# Fitting a helical minibinder to FlgB

A binder that lies against helices must cover exposed nonpolar side chains while accommodating the charged groups beside them. Burying methionine or leucine is generally favorable, whereas burying arginine without a partner is costly. FlgB, a flagellar basal body rod protein from Actinomycetota, presents both kinds of surface.

Target sequence: MFGDVTSVALRVAMSGLAARQRATADNVANIATPGFLAGRVQFEDSLRDAVRSGDVGRIASSGSTTSRSLEPTREDGNNVNLDTESISGTDTVLRYQLLTQAVTDRMSLLRTAMRTS

Starting binder, a three-helix design of 77 residues: SDEMEKVKKEAYEAMEEFEELVEIGAESEEKMKIFIKLAEKLLKKLPEDDFSEEALKKQLKAMKDFAKDFKEEVKKQ

Predicted starting complex, target first:
Amino acid sequence: MFGDVTSVALRVAMSGLAARQRATADNVANIATPGFLAGRVQFEDSLRDAVRSGDVGRIASSGSTTSRSLEPTREDGNNVNLDTESISGTDTVLRYQLLTQAVTDRMSLLRTAMRTS
Amino acid sequence: SDEMEKVKKEAYEAMEEFEELVEIGAESEEKMKIFIKLAEKLLKKLPEDDFSEEALKKQLKAMKDFAKDFKEEVKKQ
């Protein structure tokens, strides 16, 4: 049971990051699209709450949501900010890489064998 | 033992390869999704509270299977 919580939580978190990476790419592709509002993917708060419950089913169903940015728009109604999107893209890759280290952390027997003489 | 030294060498190689595959997975949403799917499969195979030599070999095999499957799925892209 404990291992199921961890593996499902990692899958959900990484899936949220993949969705965020796509949203960032979509935002950049629409930098000049009149009326376009930047998409924001949110999953961390819902996932954190589900993990605190200890309920694997709740964790598996916590999913992500996409909302539109409420930041001020330019004259054309577009509110994409390339600096924000660049930071988001970098943060997403870094978080993905950090979560992949959690996968190797679960390989304790291999790590122990690698440390012996 | 010679068998344990072989397993240790294979573990180092498998872990190094895993790190390379992480970098490939970060290249695009499609590759990241492949990584996620296969990583979940890998995690389900990991032993809990079993420190036997058999458990170690199973863990090593699961890592090698992950690497093989990931590379095959990426080539289909």

All structures and changes in binding described here are computational predictions, unconfirmed by measurement. Each step mutates the parent, the best binder so far.

## Step 1: Q59F

Q59F is predicted to improve binding. In the binder's third helix, glutamine touches target M107 and L110 and hydrogen-bonds to the backbone of target L109 and L110. Phenylalanine gives up those bonds but keeps the packing, and its ring plausibly suits these nonpolar neighbors. The binder also shifts, bringing its M15 against target R111. Q59F joins the parent.

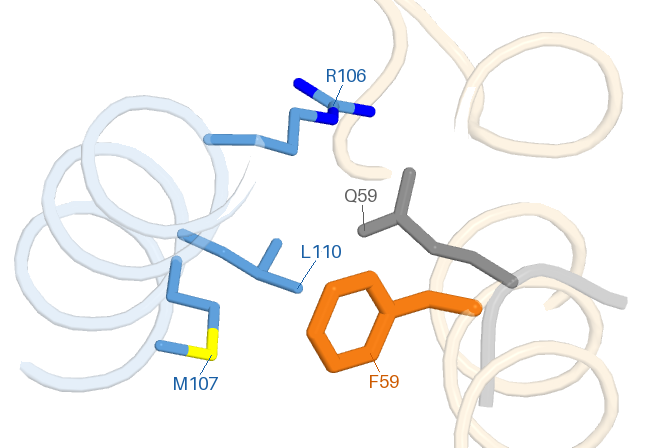
Q59F (old side chain gray, new orange) beside target R106, M107 and L110 (blue), with the old binder overlaid on the new pose. Throughout, dashed lines are the polar contacts of just the one model drawn; some don't hold up in repeat predictions, and the text doesn't count them.

## Step 2: E16D

E16D leaves predicted affinity about the same. This first-helix glutamate has no persistent target contact, and the shorter aspartate, with the same charge, only grazes target R111. The parent stays.

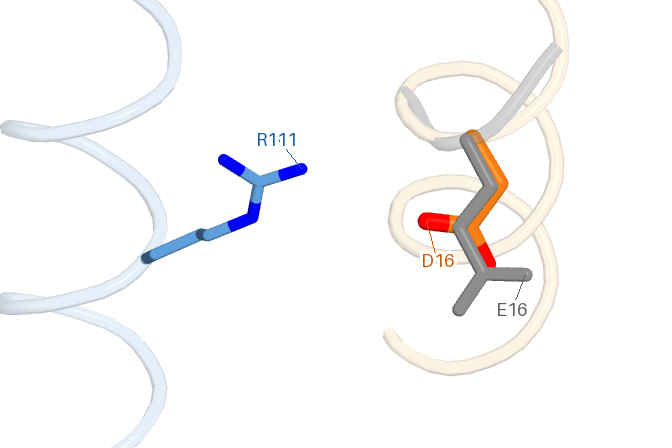
E16D near target R111.

## Step 3: D49N

D49N makes no appreciable difference to predicted binding. Neither side chain at this loop position engages the target steadily, so the charge appears dispensable. The parent is unchanged.

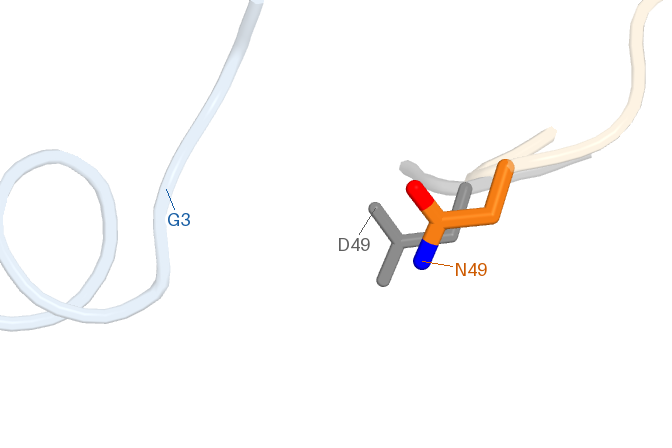
D49N with target G3.

## Step 4: Y12E

Y12E is expected to hurt binding. The first-helix tyrosine rests on target R111 and M114, whereas glutamate merely brushes R111. The pose moves, and binder E19 loses its salt bridge to R111. Opposite charge apparently cannot replace nonpolar coverage here, and Y12 stays.

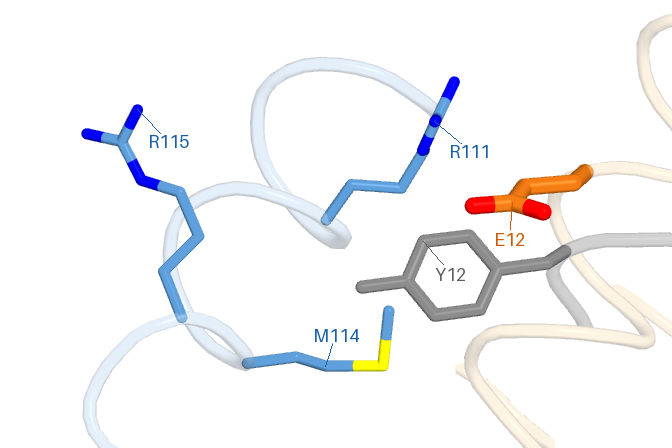
Y12E beside target R111, M114 and R115.

## Step 5: E40D/P47V/F51I

With E40D/P47V/F51I, predicted affinity is lower. Shortening E40 in the second helix trades a salt bridge to target R95 and packing on L99 for a hydrogen bond to target S15. In the following loop, P47V loses a backbone hydrogen bond to target R106, while F51I reduces packing on target L109, L110 and A113 to glancing contact. Any of these losses could contribute, and the set is dropped.

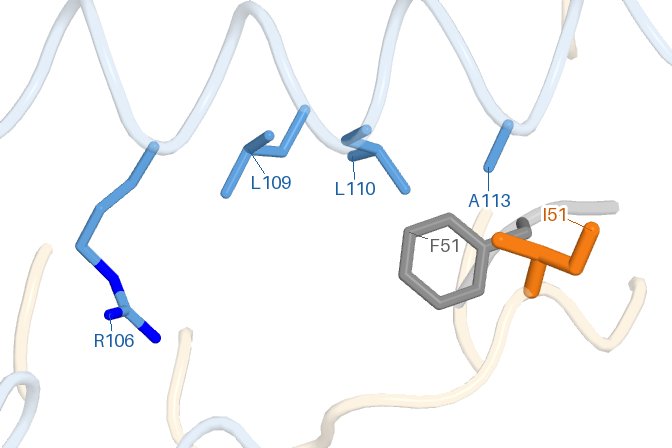
F51I with target R106, L109, L110 and A113.

## Step 6: M15I/K33E/L56W

M15I/K33E/L56W ranks far lower and yields no reliable complex. In the parent, M15 reaches target M107, L110, R111 and M114, L56 meets target L110 and M114, and K33 scarcely touches target T92. Branched isoleucine or bulky tryptophan may fit this shared patch poorly, but neither is tested alone. The parent stands.

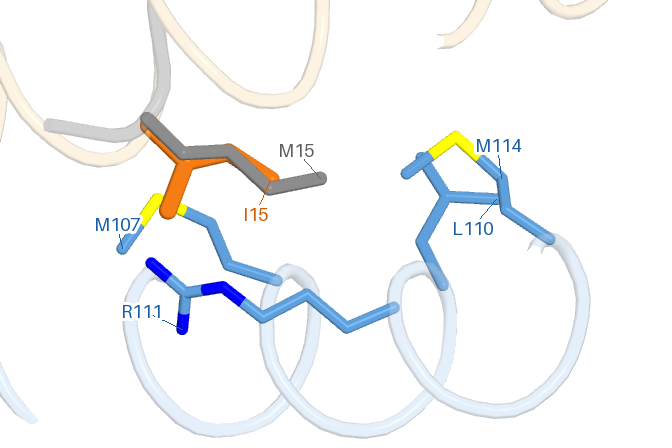
M15I among target M107, L110, R111 and M114, with the variant overlaid on the parent's pose.

## Step 7: Y12N/M32A/L43A

Y12N/M32A/L43A is predicted to diminish binding sharply, leaving the placement uncertain. The parent's Y12 covers target R111 and M114, its M32 covers target V93 and Y96, and its L43 covers target A102 and V103. Shrinking all three probably removes too much nonpolar surface, and none is kept.

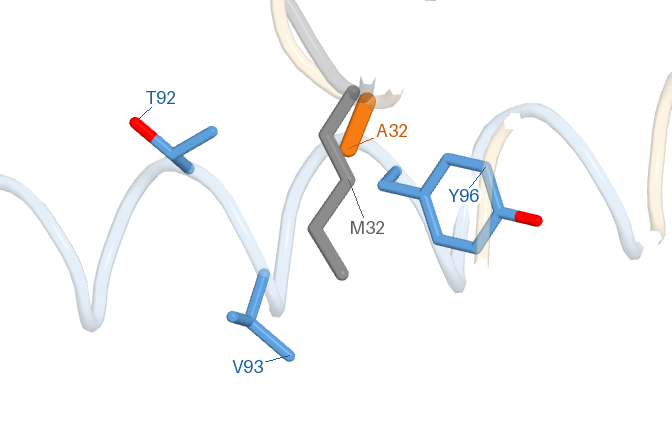
M32A near target T92, V93 and Y96, with the variant overlaid on the parent's pose.

## Step 8: A39I

A39I is predicted to impair binding. This second-helix alanine sits against target L99, while isoleucine meets target M14 in a shifted pose. Binder Y12 leaves target M114, and the salt bridge from binder E19 to target R111 breaks. The added bulk seems to displace the binder, so alanine remains.

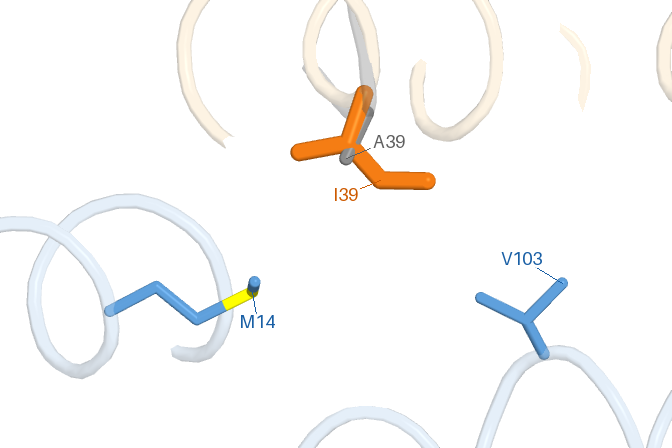
A39I with target M14 and V103, the old binder overlaid on the new pose.

## Step 9: G25F

G25F ranks far lower, with no dependable docking arrangement. Glycine, near the end of the first helix, lies just within reach of target Y96. A ring may crowd the target or disturb the binder's own turn, though no contacts settle which. Glycine stays.

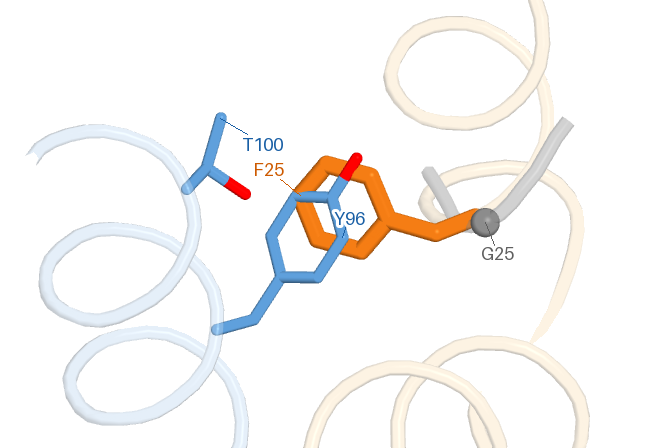
G25F near target Y96 and T100, with the variant overlaid on the parent's pose.

## Step 10: M32L

M32L is predicted to boost binding greatly. In the second helix, methionine touches target V93 and Y96, while leucine retains only Y96. The binder resettles, its E29 meeting target V93, its K33 target Q21 and its I36 target M14, while its V22 loses a hydrogen bond to target Y96. The benefit may come from compact leucine allowing this new seating. M32L is carried forward.

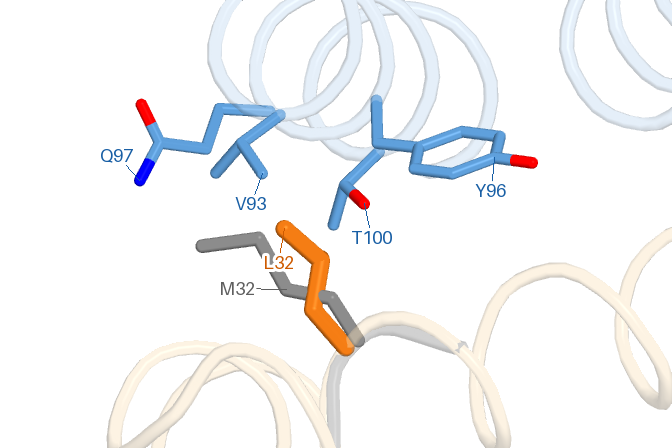
M32L beside target V93, Y96, Q97 and T100, with the old binder overlaid on the new pose.

## Step 11: E16D/I36L/E48V

Predicted affinity is much lower for E16D/I36L/E48V. Binder D16 gains a salt bridge to target R111, and loop residue V48 touches target G3, removing a negative charge near target D4. In the second helix, L36 keeps target M14 and Y96 but exchanges L99 for A18. Despite the seemingly better electrostatics, the set is discarded.

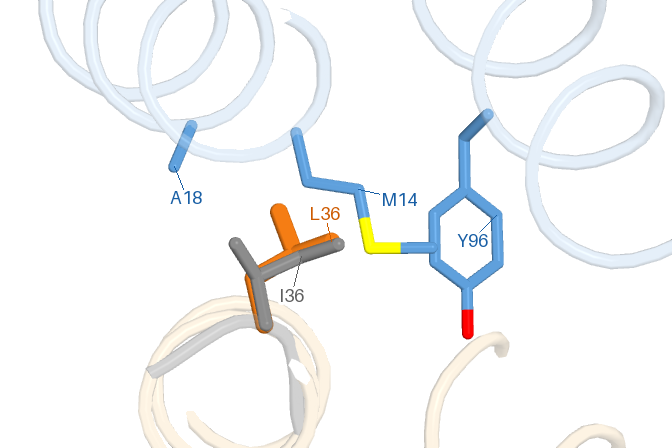
I36L with target M14, A18 and Y96, the old binder overlaid on the new pose.

## Step 12: Y12A/M15L/E19K

Y12A/M15L/E19K is expected to hurt severely, and no trustworthy pose emerges. All three first-helix positions contact target R111 in the parent. Alanine removes a ring that also covers target M114 and R115, leucine reshapes the contact with target L110 and M114, and lysine replaces a salt-bridge partner with a like charge. Their separate effects are unknown, and the parent is retained.

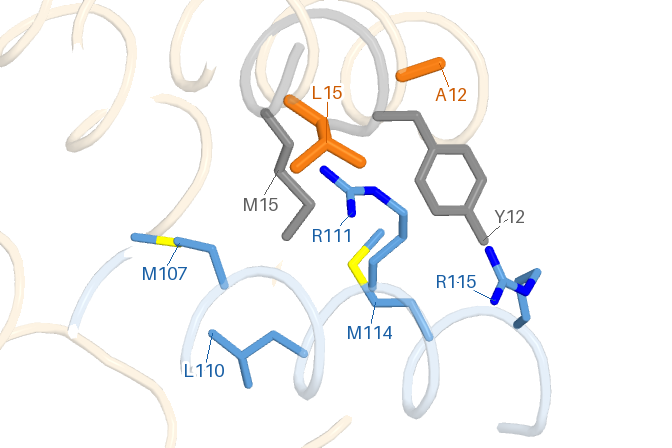
M15L and Y12A beside target M107, L110, R111, M114 and R115, with the variant overlaid on the parent's pose.

## Step 13: Y12K/V22E/L43V

Y12K/V22E/L43V ranks much lower and cannot be placed with confidence. Lysine would put positive charge near target R111 and R115, glutamate adds charge where V22 skims target T100 and T104, and valine shortens the leucine lying on target L10, R11 and M14. Each is a plausible liability, and none is adopted.

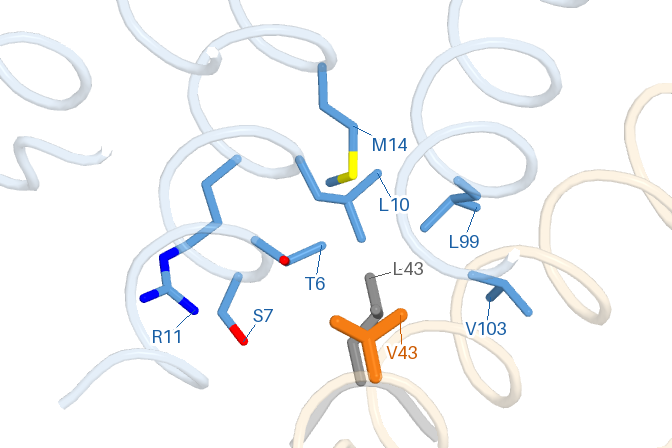
L43V with target T6, S7, L10, R11, M14, L99 and V103.

## Step 14: I36L

I36L alone is predicted to impair binding greatly. As in step 11, leucine keeps target M14 and Y96 but trades L99 for A18. Binder M15 also loses target M114, and binder E40 loses target M14. This mutation could therefore account for the earlier drop, perhaps because moving a branch redirects the packing. The parent keeps isoleucine.

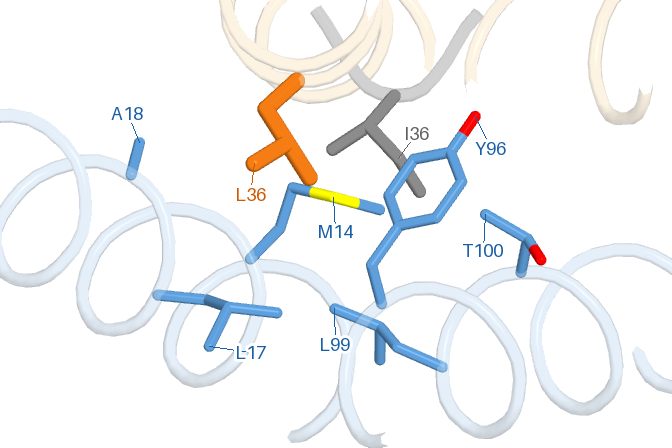
I36L among target M14, L17, A18, Y96, L99 and T100.

## Step 15: Y12L/I36L/F59A

Y12L/I36L/F59A is predicted to improve binding. Binder L12 preserves the tyrosine's contacts with target R111, M114 and R115, while A59 withdraws from target M107 and L110. This time L36 holds target M14, Y96 and L99 and adds T100. Binder K8 and K33 gain hydrogen bonds to target S117 and Q21, respectively.

Since I36L alone hurts in the predictions, its setting evidently matters. Smaller side chains at 12 and 59 may let the helices settle differently, but neither is isolated. All three mutations enter the parent.

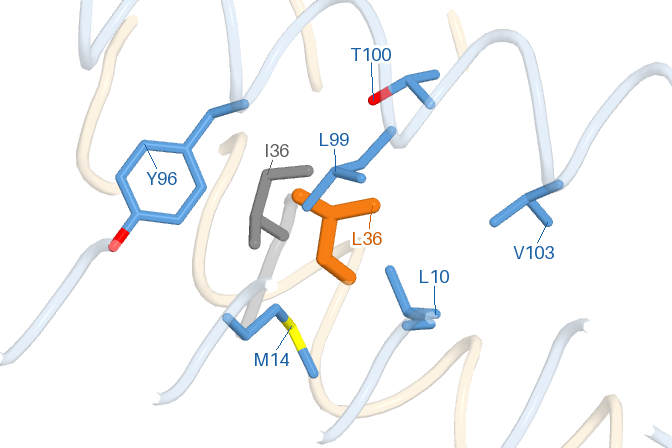
I36L among target L10, M14, Y96, L99, T100 and V103.

## Step 16: K8D/K44E/F51D

K8D/K44E/F51D is predicted to diminish binding greatly and gives no credible pose. In the parent, K8 hydrogen-bonds to target S117, K44 hardly reaches target S7, and F51 covers target L110 and A113. Aspartate on that nonpolar patch is a likely cost, although the two charge reversals may contribute. The set is dropped.

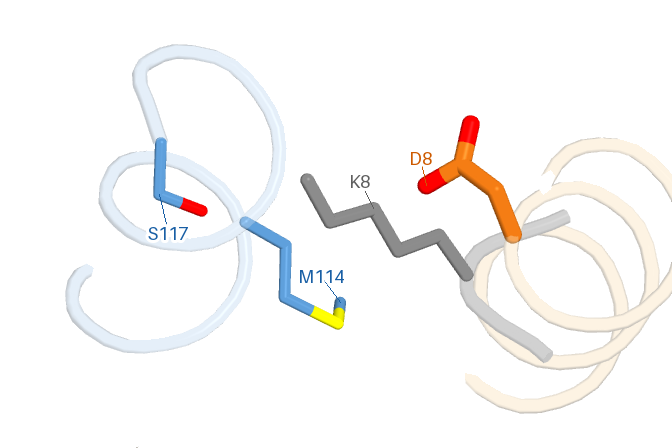
K8D near target M114 and S117, with the variant overlaid on the parent's pose.

## The resulting design

The best binder is that of step 15, carrying Y12L/M32L/I36L/Q59A relative to the start. Its predicted affinity is much higher, and its interface is modelled with confidence.

Final sequence: SDEMEKVKKEALEAMEEFEELVEIGAESEEKLKIFLKLAEKLLKKLPEDDFSEEALKKALKAMKDFAKDFKEEVKKQ

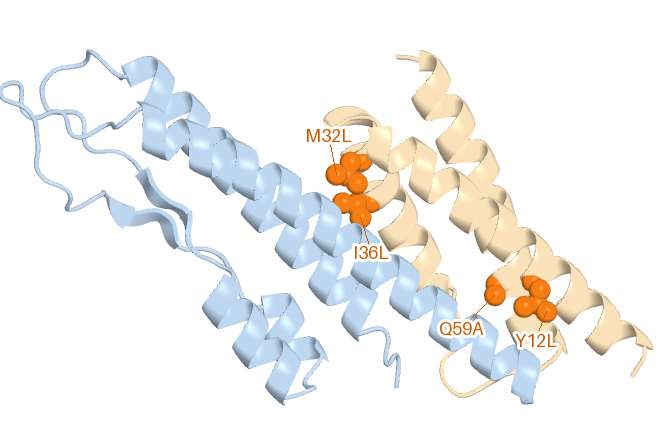
The final complex, with the target pale blue, the binder pale orange and side chains differing from the start as orange spheres.

## What FlgB asks of a binder

The predictions favor nonpolar coverage of two target regions. Around M107, L110 and M114, the binder supplies L12, M15, F18, L42, L46, F51, L56 and M63. Along Y96, L99, T100 and V103, it supplies L32, F35, L36, A39 and L43. Leucine at binder position 32 brings the largest predicted gain, while position 12 accommodates tyrosine or leucine.

Polar partners border this core: binder E19 and E40 pair with target R111 and R11, binder K8 bonds to target S117, and binder E29 and K33 bond to target Q21.

The predictions disfavor acid at binder position 12, bulk at 25 or 39 and, less certainly, loss of the nonpolar side chains at 43 and 51. They favor choosing 12, 36 and 59 together, since leucine at 36 is expected to hurt alone yet belongs to the best combination.